# An antibody Fv against a HicA family toxin

The binder covered a patch of the toxin where two loops, each carrying a lysine, lay between strand residues on one side and helices on the other. The target was a type II toxin-antitoxin system HicA family toxin from Actinomycetes, and the binder was an antibody Fv.

Target sequence: MPVLVMAPLTSATMGEQWPSLRGRRMRAILERLCGDPVRREGSHCTFRSPKTGELFTFAYHDNREIRGHMVRRILVVDVGLKTEEARREAR

Starting design: VH: QVQLQESGPGLVAPSQSLSITCTVSGFSLTKYVVNWVRQPPGKGLEWLGMIFSDDDKAYNSALKSRLSISKDNSKSQVFLKMNSLHTDDTARYYCARNDGVGMAYWGQGTTVTVSS VL: DIVLTQSPASLSASVGETVTITCRASGNVYSFLAWYQQKQGKSPQLLVYYADELEDGVPSRFSGSGSGTQYSLKINSLQPDDFGSYYCQHYNPNSVTFGGGTKLEIK

Predicted structure:
Amino acid sequence: MPVLVMAPLTSATMGEQWPSLRGRRMRAILERLCGDPVRREGSHCTFRSPKTGELFTFAYHDNREIRGHMVRRILVVDVGLKTEEARREAR
Amino acid sequence: QVQLQESGPGLVAPSQSLSITCTVSGFSLTKYVVNWVRQPPGKGLEWLGMIFSDDDKAYNSALKSRLSISKDNSKSQVFLKMNSLHTDDTARYYCARNDGVGMAYWGQGTTVTVSS
Amino acid sequence: DIVLTQSPASLSASVGETVTITCRASGNVYSFLAWYQQKQGKSPQLLVYYADELEDGVPSRFSGSGSGTQYSLKINSLQPDDFGSYYCQHYNPNSVTFGGGTKLEIK
């Protein structure tokens, strides 16, 4: 039934429906998960991944919107949260 | 092949300082985090501190005033120093490489006895 | 600081039984949690990392699970080689914390 085809869009649709966040909100989430940034240079903050110990850099301005796909990438790839944990943090 | 090996003094008097060397092979200290962990006889594991690939450090907050971790990347060595020893510091001391969330590679450990 | 509370502190079981060891964190640890086995006189051995990822070479009868503040290590069909102590461990960039341990003894 087309409903299942439309319903299975939940994974793709849910991926596309990650919330956008303002830079200050994302910064607050990263500080909670990764601690204080290792380095700050202008709009760039460098954090240490709690999963790998590797450094990653986040560029933002407090009021600039970070689009949902970038929110997902930062939380899942850079920070290393499992996808459902990342969704909960981004709400 | 990843290996870590601890070398320490064995017996140390109270109030003195402890120095232990972790010699590593099979990986670069510029790429990995190394932890120090100790285990008193018959007791559990206690994390002491770690040194990151970029020389940044973190310490067990209860012990940090007595601890110093450093390394020499070119000699593939990590160093632990602990001051003002008590008999309670008697333990087996390990170094271990952090691979993401876990420590997959451990040295055999070296026993340090703090006794007069 | 995160505190990890393991239970039980000790456990007796027979070969062939299934056991579960739990680790409760004082706050969300976001699956940044590992499990270790330590046999007497030996260094700890990593079993599970990232809450549920099995380290290479670890038998599939070991499994980790959990999220948030509650995590478990399950050992199916105990073998004689499984006796020893088990530790959970949490990592973040500022600190590492071990649980108090669970001693698993043969009945």

All structures and binding outcomes described here were predicted by computation, and none was measured. In each trial, a script made substitutions in the best design so far, called the baseline. Residues are numbered sequentially along each chain, not by an antibody scheme.

## CDR-L1 and the target's helices

Trial 1 combined light-chain Tyr30Pro, Tyr91Ser and Asn94Ser. Tyr30, in CDR-L1, had rested against target Leu33 and Leu81 and hydrogen-bonded to Glu89. In CDR-L3, Tyr91 had contacted target Pro50, and Asn94 had grazed Gly35. The variant was a much poorer predicted binder, so the starting design remained the baseline. It could not be placed reliably on the target. Losing the aromatic rings may have removed too much packing, although no single substitution could be blamed.

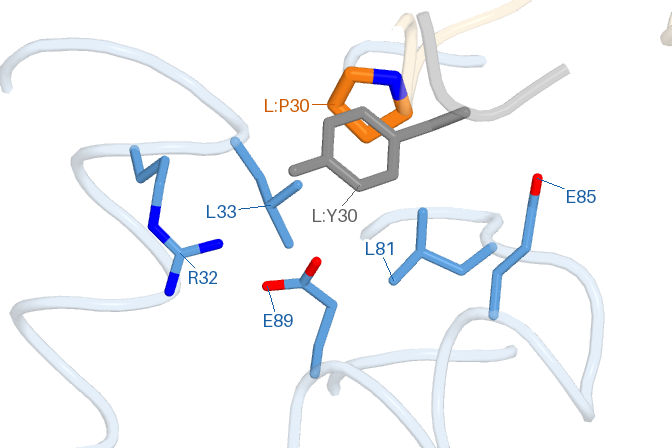
Light-chain Tyr30Pro is overlaid on the baseline pose, with the old side chain gray, the new one orange, and target residues including Leu33, Leu81 and Glu89 blue. In every panel, a dashed line is a polar contact in that particular model; some don't hold up in repeat predictions, and the text doesn't count them.

Trial 2 made heavy-chain Asp56Trp and Gly100Asp together with light-chain Tyr30Lys. Asp56 in CDR-H2 had only brushed target Arg48, as Gly100 in CDR-H3 had Lys51 and Thr52, while Tyr30 held its leucine and glutamate contacts. The result, a far poorer predicted binder, was discarded. No dependable pose emerged. Lysine could in principle pair with target Glu89, but would probably cover the leucines less well than a flat ring.

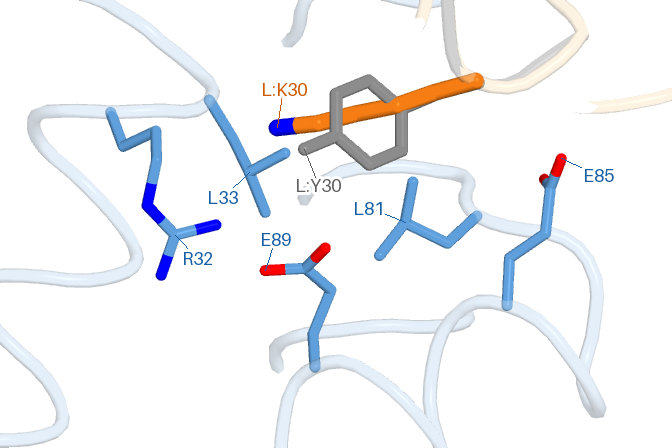
Light-chain Tyr30Lys is overlaid on the baseline pose near target Arg32, Leu33, Leu81 and Glu89.

Trial 3 paired light-chain Tyr30Glu with Ser31Gly, replacing both the ring on the target leucines and a serine that touched target Lys82 and hydrogen-bonded to Glu85. This made a much poorer predicted binder, and the baseline stood. Its placement was uncertain, but a glutamate near target Glu85 and Glu89 would be expected to meet repulsion. Together these trials suggested that Tyr30 mattered, though none changed it alone.

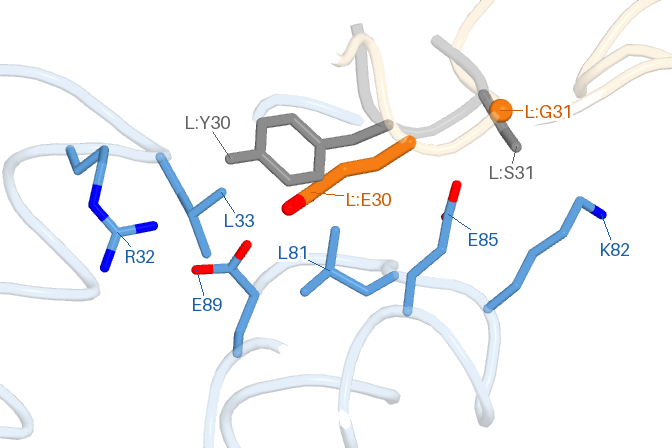
Light-chain Tyr30Glu and Ser31Gly are overlaid on the baseline pose beside target Leu33, Leu81, Lys82, Glu85 and Glu89.

## Around target Arg48, Lys51 and Lys82

Trial 4 introduced heavy-chain Asp56Gly and Gly100Glu with light-chain Pro93Tyr. Asp56 had lightly touched target Arg48, Gly100 had grazed Lys51 and Thr52, and Pro93 in CDR-L3 had sat against Arg48 and Pro50. The variant was a better predicted binder and became the baseline. Glu100 formed a salt bridge with target Lys51, Tyr93 reached target Leu33, Cys34 and Gly35, and Gly56 stayed marginal. Heavy-chain Ser53 also gained a hydrogen bond to target Glu54. Either the charge pairing or the larger ring could have contributed.

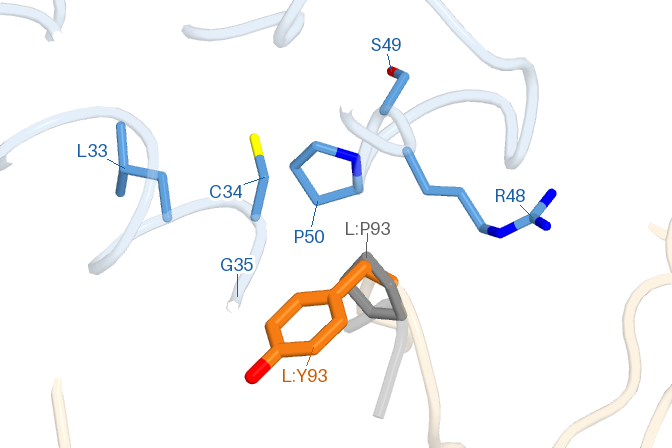
Light-chain Pro93Tyr is shown with target Leu33, Cys34, Gly35, Arg48 and Pro50.

Trial 5 combined heavy-chain Phe52Gln with light-chain Tyr50Asp and Asp52Lys. Phe52 in CDR-H2 had lain against target Arg48 and Gly53. In CDR-L2, Tyr50 had contacted target Lys51 and Lys82 and hydrogen-bonded to the backbone of Gly80 and Lys82, while Asp52 formed a salt bridge with Lys82. A far poorer predicted binder resulted and was dropped. It had no trustworthy pose. The lost rings and a positive charge facing target Lys82 were both plausible causes.

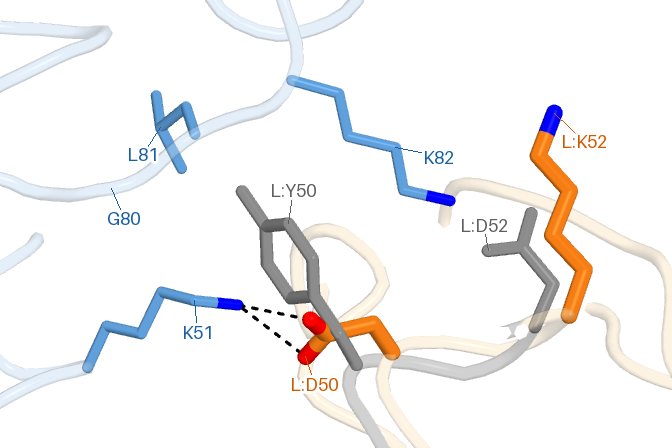
Light-chain Tyr50Asp and Asp52Lys are shown with target Lys51, Gly80, Leu81 and Lys82.

Trial 6 made only heavy-chain Val101Gly, removing a CDR-H3 side chain that had pressed against target Lys51. As a better predicted binder, the variant took over as the baseline. Gly101 scarcely reached the lysine, so the contacts did not explain the gain. Glycine may have relieved crowding or loop strain.

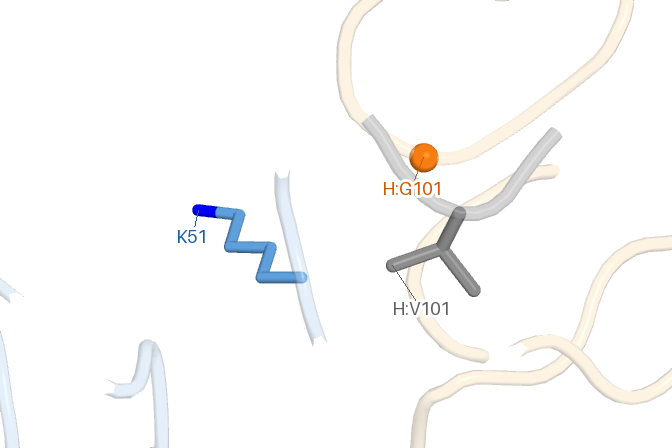
Heavy-chain Val101Gly is shown beside target Lys51.

Trial 7 tested heavy-chain Phe52Thr, replacing the ring on target Arg48 and Gly53. The design was a much poorer predicted binder and was not kept. Threonine still touched Arg48 but not Gly53, and light-chain Tyr93 lost contact with target Leu33 and Gly35. A small branched side chain probably could not replace the broad surface that a ring offers an arginine.

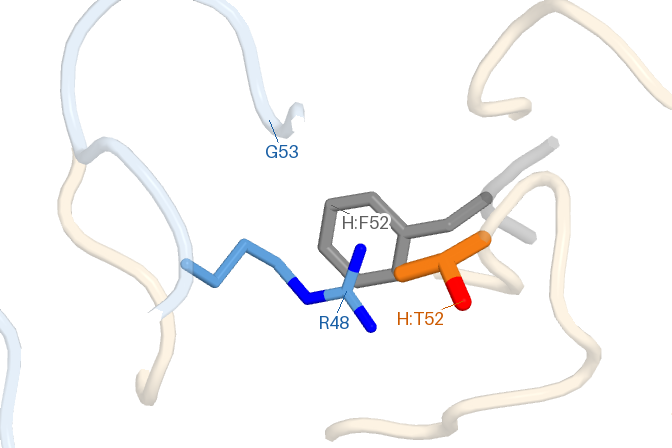
Heavy-chain Phe52Thr is shown with target Arg48 and Gly53.

In trial 8, light-chain Asp52Glu lengthened the side chain that paired with target Lys82. This gave a poorer predicted binder, leaving the baseline unchanged. The salt bridge survived, but light-chain Tyr50 lost a backbone hydrogen bond to Lys82, and heavy-chain Phe52 left target Gly53. Accommodating the extra methylene may have shifted the interface.

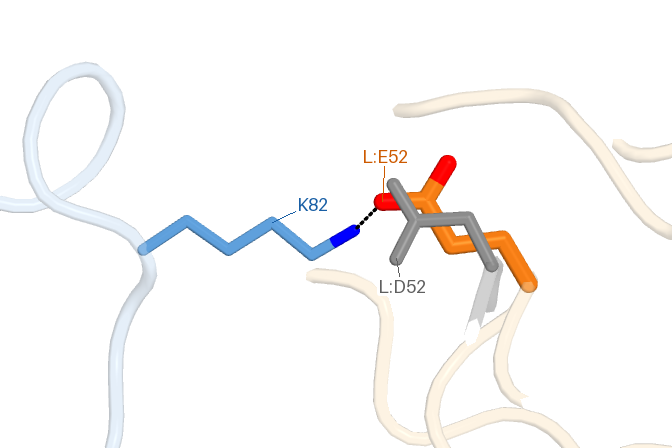
Light-chain Asp52Glu is shown beside target Lys82.

Trial 9 made heavy-chain Phe52Arg with light-chain Phe32Met and Tyr93Asp. Phe52 had touched target Arg48 and Gly53, and Phe32 in CDR-L1 had nestled among target Pro50, Lys51, Gly80 and Leu81. Tyr93 had spanned target Leu33 to Gly35, Arg48 and Pro50. The combination was set aside as a far poorer predicted binder. No reliable pose was found, possibly because so much aromatic surface disappeared at once. The new arginine may also have been repelled by target Arg48.

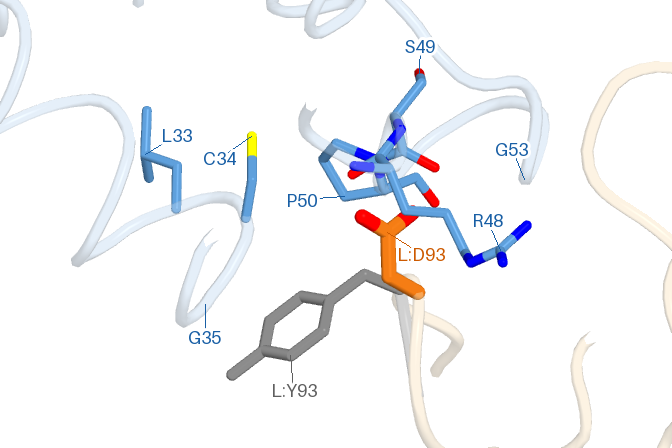
Light-chain Tyr93Asp is overlaid on the baseline pose near target Leu33, Cys34, Gly35, Arg48 and Pro50.

## Around target Cys34 and Pro50

Trial 10 made light-chain Asn94Arg at a CDR-L3 position that had no consistent target contact. The variant proved a better predicted binder and was adopted as the baseline. Arg94 hydrogen-bonded to the backbone of target Leu33 and Cys34 and lay against Cys34 and Gly35. Light-chain Asn92 gained contact with target Pro50, and Tyr93 traded target Leu33 for Lys51 and Thr52. Arginine's reach and hydrogen-bond donors likely suited the exposed backbone. That apparently outweighed losing the contact of heavy-chain Phe52 with target Gly53 and a backbone bond from light-chain Tyr50 to target Lys82.

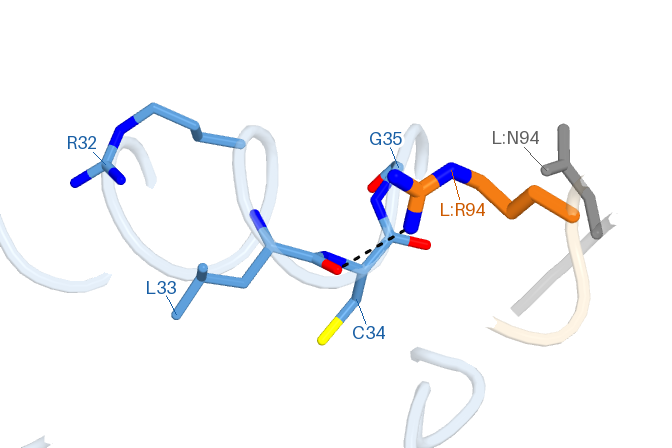
Light-chain Asn94Arg is shown with target Arg32, Leu33, Cys34 and Gly35.

Trial 11 tested heavy-chain Ser53Glu in CDR-H2, where the serine by then made no lasting target contact. It yielded a much poorer predicted binder, so serine stayed. Glu53 formed a salt bridge with target Arg48, but light-chain Asn92, Tyr93 and Arg94 lost their respective links to target Pro50, Lys51 and the Leu33 backbone. The new charge pair may have pulled the binder away from its CDR-L3 fit.

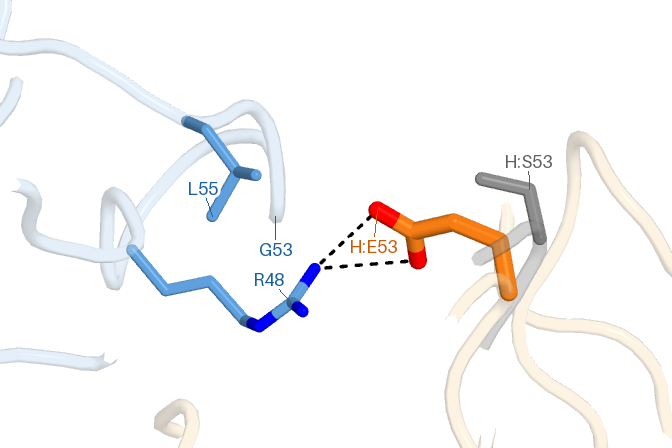
Heavy-chain Ser53Glu is shown with target Arg48, Gly53 and Leu55.

Trial 12 combined light-chain Phe32Lys, Asn92Leu and Arg94Ile. Phe32 had bridged the target's Pro50 and Leu81 loops, Asn92 had touched Pro50, and Arg94 had bonded to the Leu33 and Cys34 backbone. This design was a far poorer predicted binder and went no further. Its position on the target was unresolved. Lysine presumably brought charge into a largely nonpolar spot beside target Lys51, and an isoleucine side chain cannot donate hydrogen bonds.

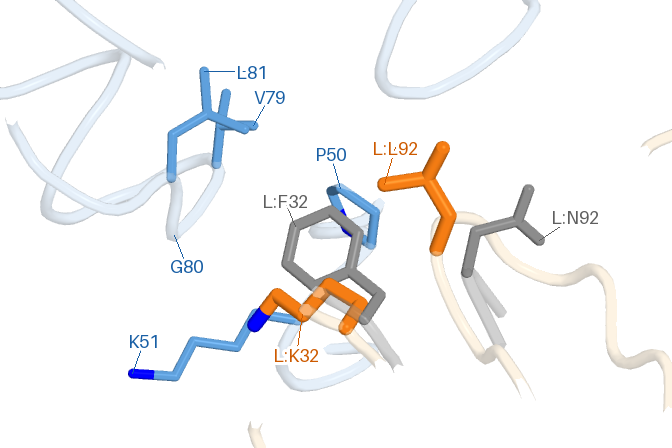
Light-chain Phe32Lys and Asn92Leu are overlaid on the baseline pose near target Pro50, Lys51, Gly80 and Leu81.

In trial 13, light-chain Asn92Ser shortened a side chain resting on target Pro50. The outcome was a poorer predicted binder, and the baseline held. Serine made no stable contact, and light-chain Tyr30, Tyr93 and Arg94 lost their respective links to target Glu85, Lys51 and the Leu33 backbone. Asparagine may have helped position its neighbours.

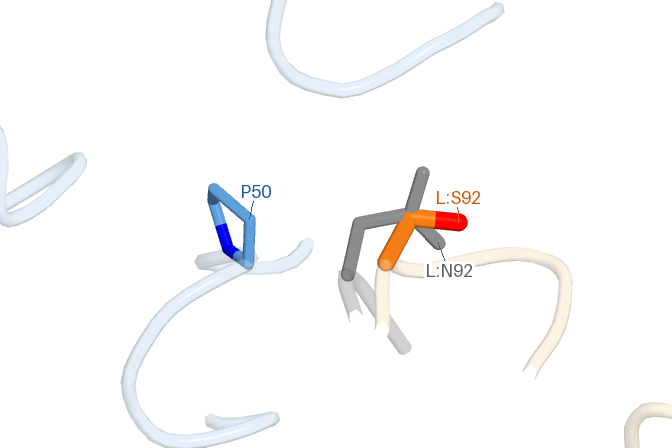
Light-chain Asn92Ser is shown beside target Pro50.

Trial 14, light-chain Phe32Tyr, added a hydroxyl to the ring among target Pro50, Lys51, Gly80 and Leu81. The variant was a much poorer predicted binder and was rejected. Tyrosine kept those contacts and hydrogen-bonded to the backbone of target Val79. However, light-chain Asn92 left target Pro50, and Arg94 lost its backbone bonds to target Leu33 and Cys34. Making room for the hydroxyl probably cost more than its bond returned.

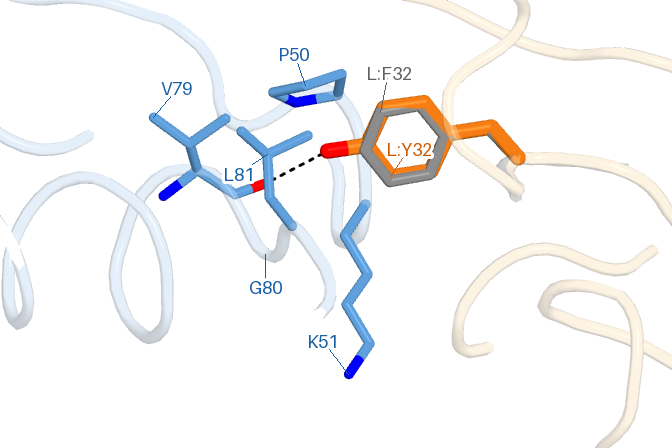
Light-chain Phe32Tyr is shown with target Pro50, Lys51, Val79, Gly80 and Leu81.

## CDR-L2 and the other loops

Trial 15 paired heavy-chain Asp99Lys with light-chain Asn in place of Asp52 (Asp52Asn). Asp99 in CDR-H3 had no regular target contact, whereas Asp52 had the salt bridge to target Lys82. A better predicted binder emerged and became the baseline. Asn52 hydrogen-bonded to Lys82, and Lys99 still made no regular contact. Light-chain Tyr50 regained its backbone bond to target Lys82, and Tyr93 bonded to the backbone of target Thr52. A short neutral partner may have let the lysine settle more favorably, but the effects of the two substitutions could not be separated.

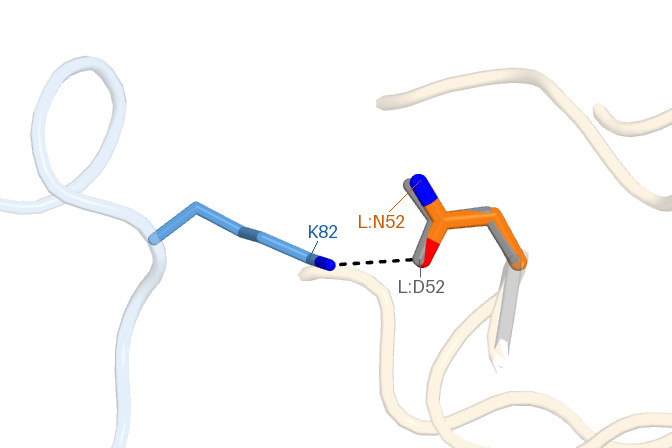
Light-chain Asp52Asn is shown beside target Lys82.

Trial 16 made light-chain Ala51Thr, Asn52Asp and Arg94Asn. Ala51 had no persistent target contact, Asn52 had bonded to target Lys82, and Arg94 had engaged target Leu33 to Gly35. Being a poorer predicted binder, the variant was not retained. Asp52 restored the salt bridge and light-chain Ser31 bonded to target Glu85, but neither Thr51 nor Asn94 held a contact. Light-chain Tyr93 also lost its packing against target Pro50 and Lys51 and its bond to Thr52. Removing the arginine was a likely contributor, given trial 10.

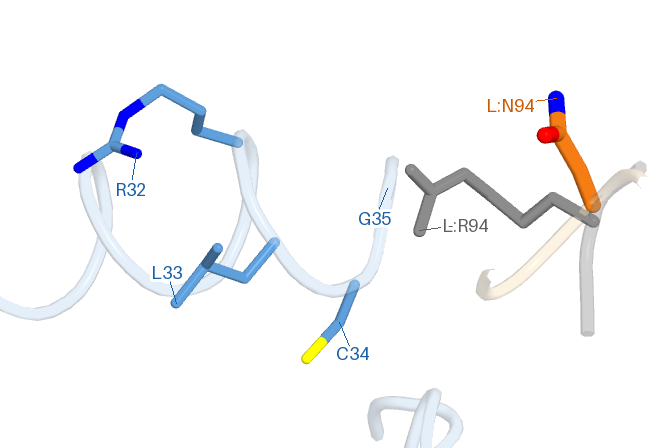
Light-chain Arg94Asn is shown with target Arg32, Leu33, Cys34 and Gly35.

## The whole interface

The overall best design came from trial 15 and was a far better predicted binder than the start, with a confidently modelled interface. It carried heavy-chain Asp56Gly, Asp99Lys, Gly100Glu and Val101Gly, and light-chain Asp52Asn, Pro93Tyr and Asn94Arg.

Final design: VH: QVQLQESGPGLVAPSQSLSITCTVSGFSLTKYVVNWVRQPPGKGLEWLGMIFSDDGKAYNSALKSRLSISKDNSKSQVFLKMNSLHTDDTARYYCARNKEGGMAYWGQGTTVTVSS VL: DIVLTQSPASLSASVGETVTITCRASGNVYSFLAWYQQKQGKSPQLLVYYANELEDGVPSRFSGSGSGTQYSLKINSLQPDDFGSYYCQHYNYRSVTFGGGTKLEIK

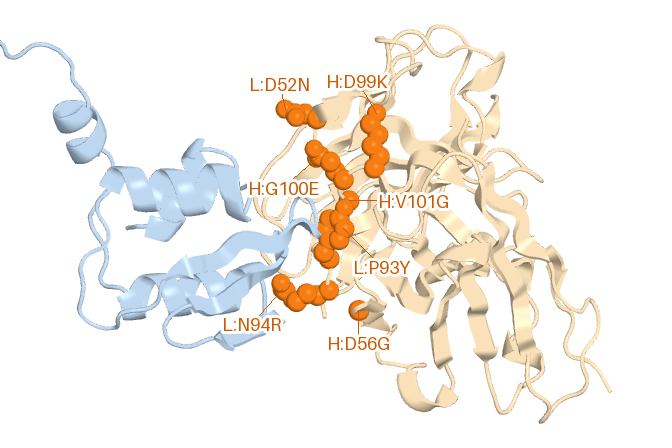
The final complex is shown with the target pale blue, the binder pale orange and the side chains that differ from the start as orange spheres.

The predictions favored an interface carried mainly by light-chain aromatics: Tyr30 on target Leu33 and Leu81, Phe32 between the target's lysine-bearing loops, Tyr50 on target Lys51 and Lys82, and Tyr93 along target Arg48 to Gly53. Of these, only Phe32 was tested alone. They also favored light-chain Arg94 for the target backbone at Leu33 and Cys34, Asn92 over serine, and a short polar residue at light-chain position 52 facing target Lys82. On the heavy chain, they preferred glycine at 101 and the Phe52 ring against target Arg48, which also paired with the unchanged heavy-chain Asp54.

The predictions argued against replacing interface rings with small or charged residues, enlarging light-chain residues 32 or 52, and adding a salt bridge or hydrogen bond at the expense of the CDR-L3 contacts.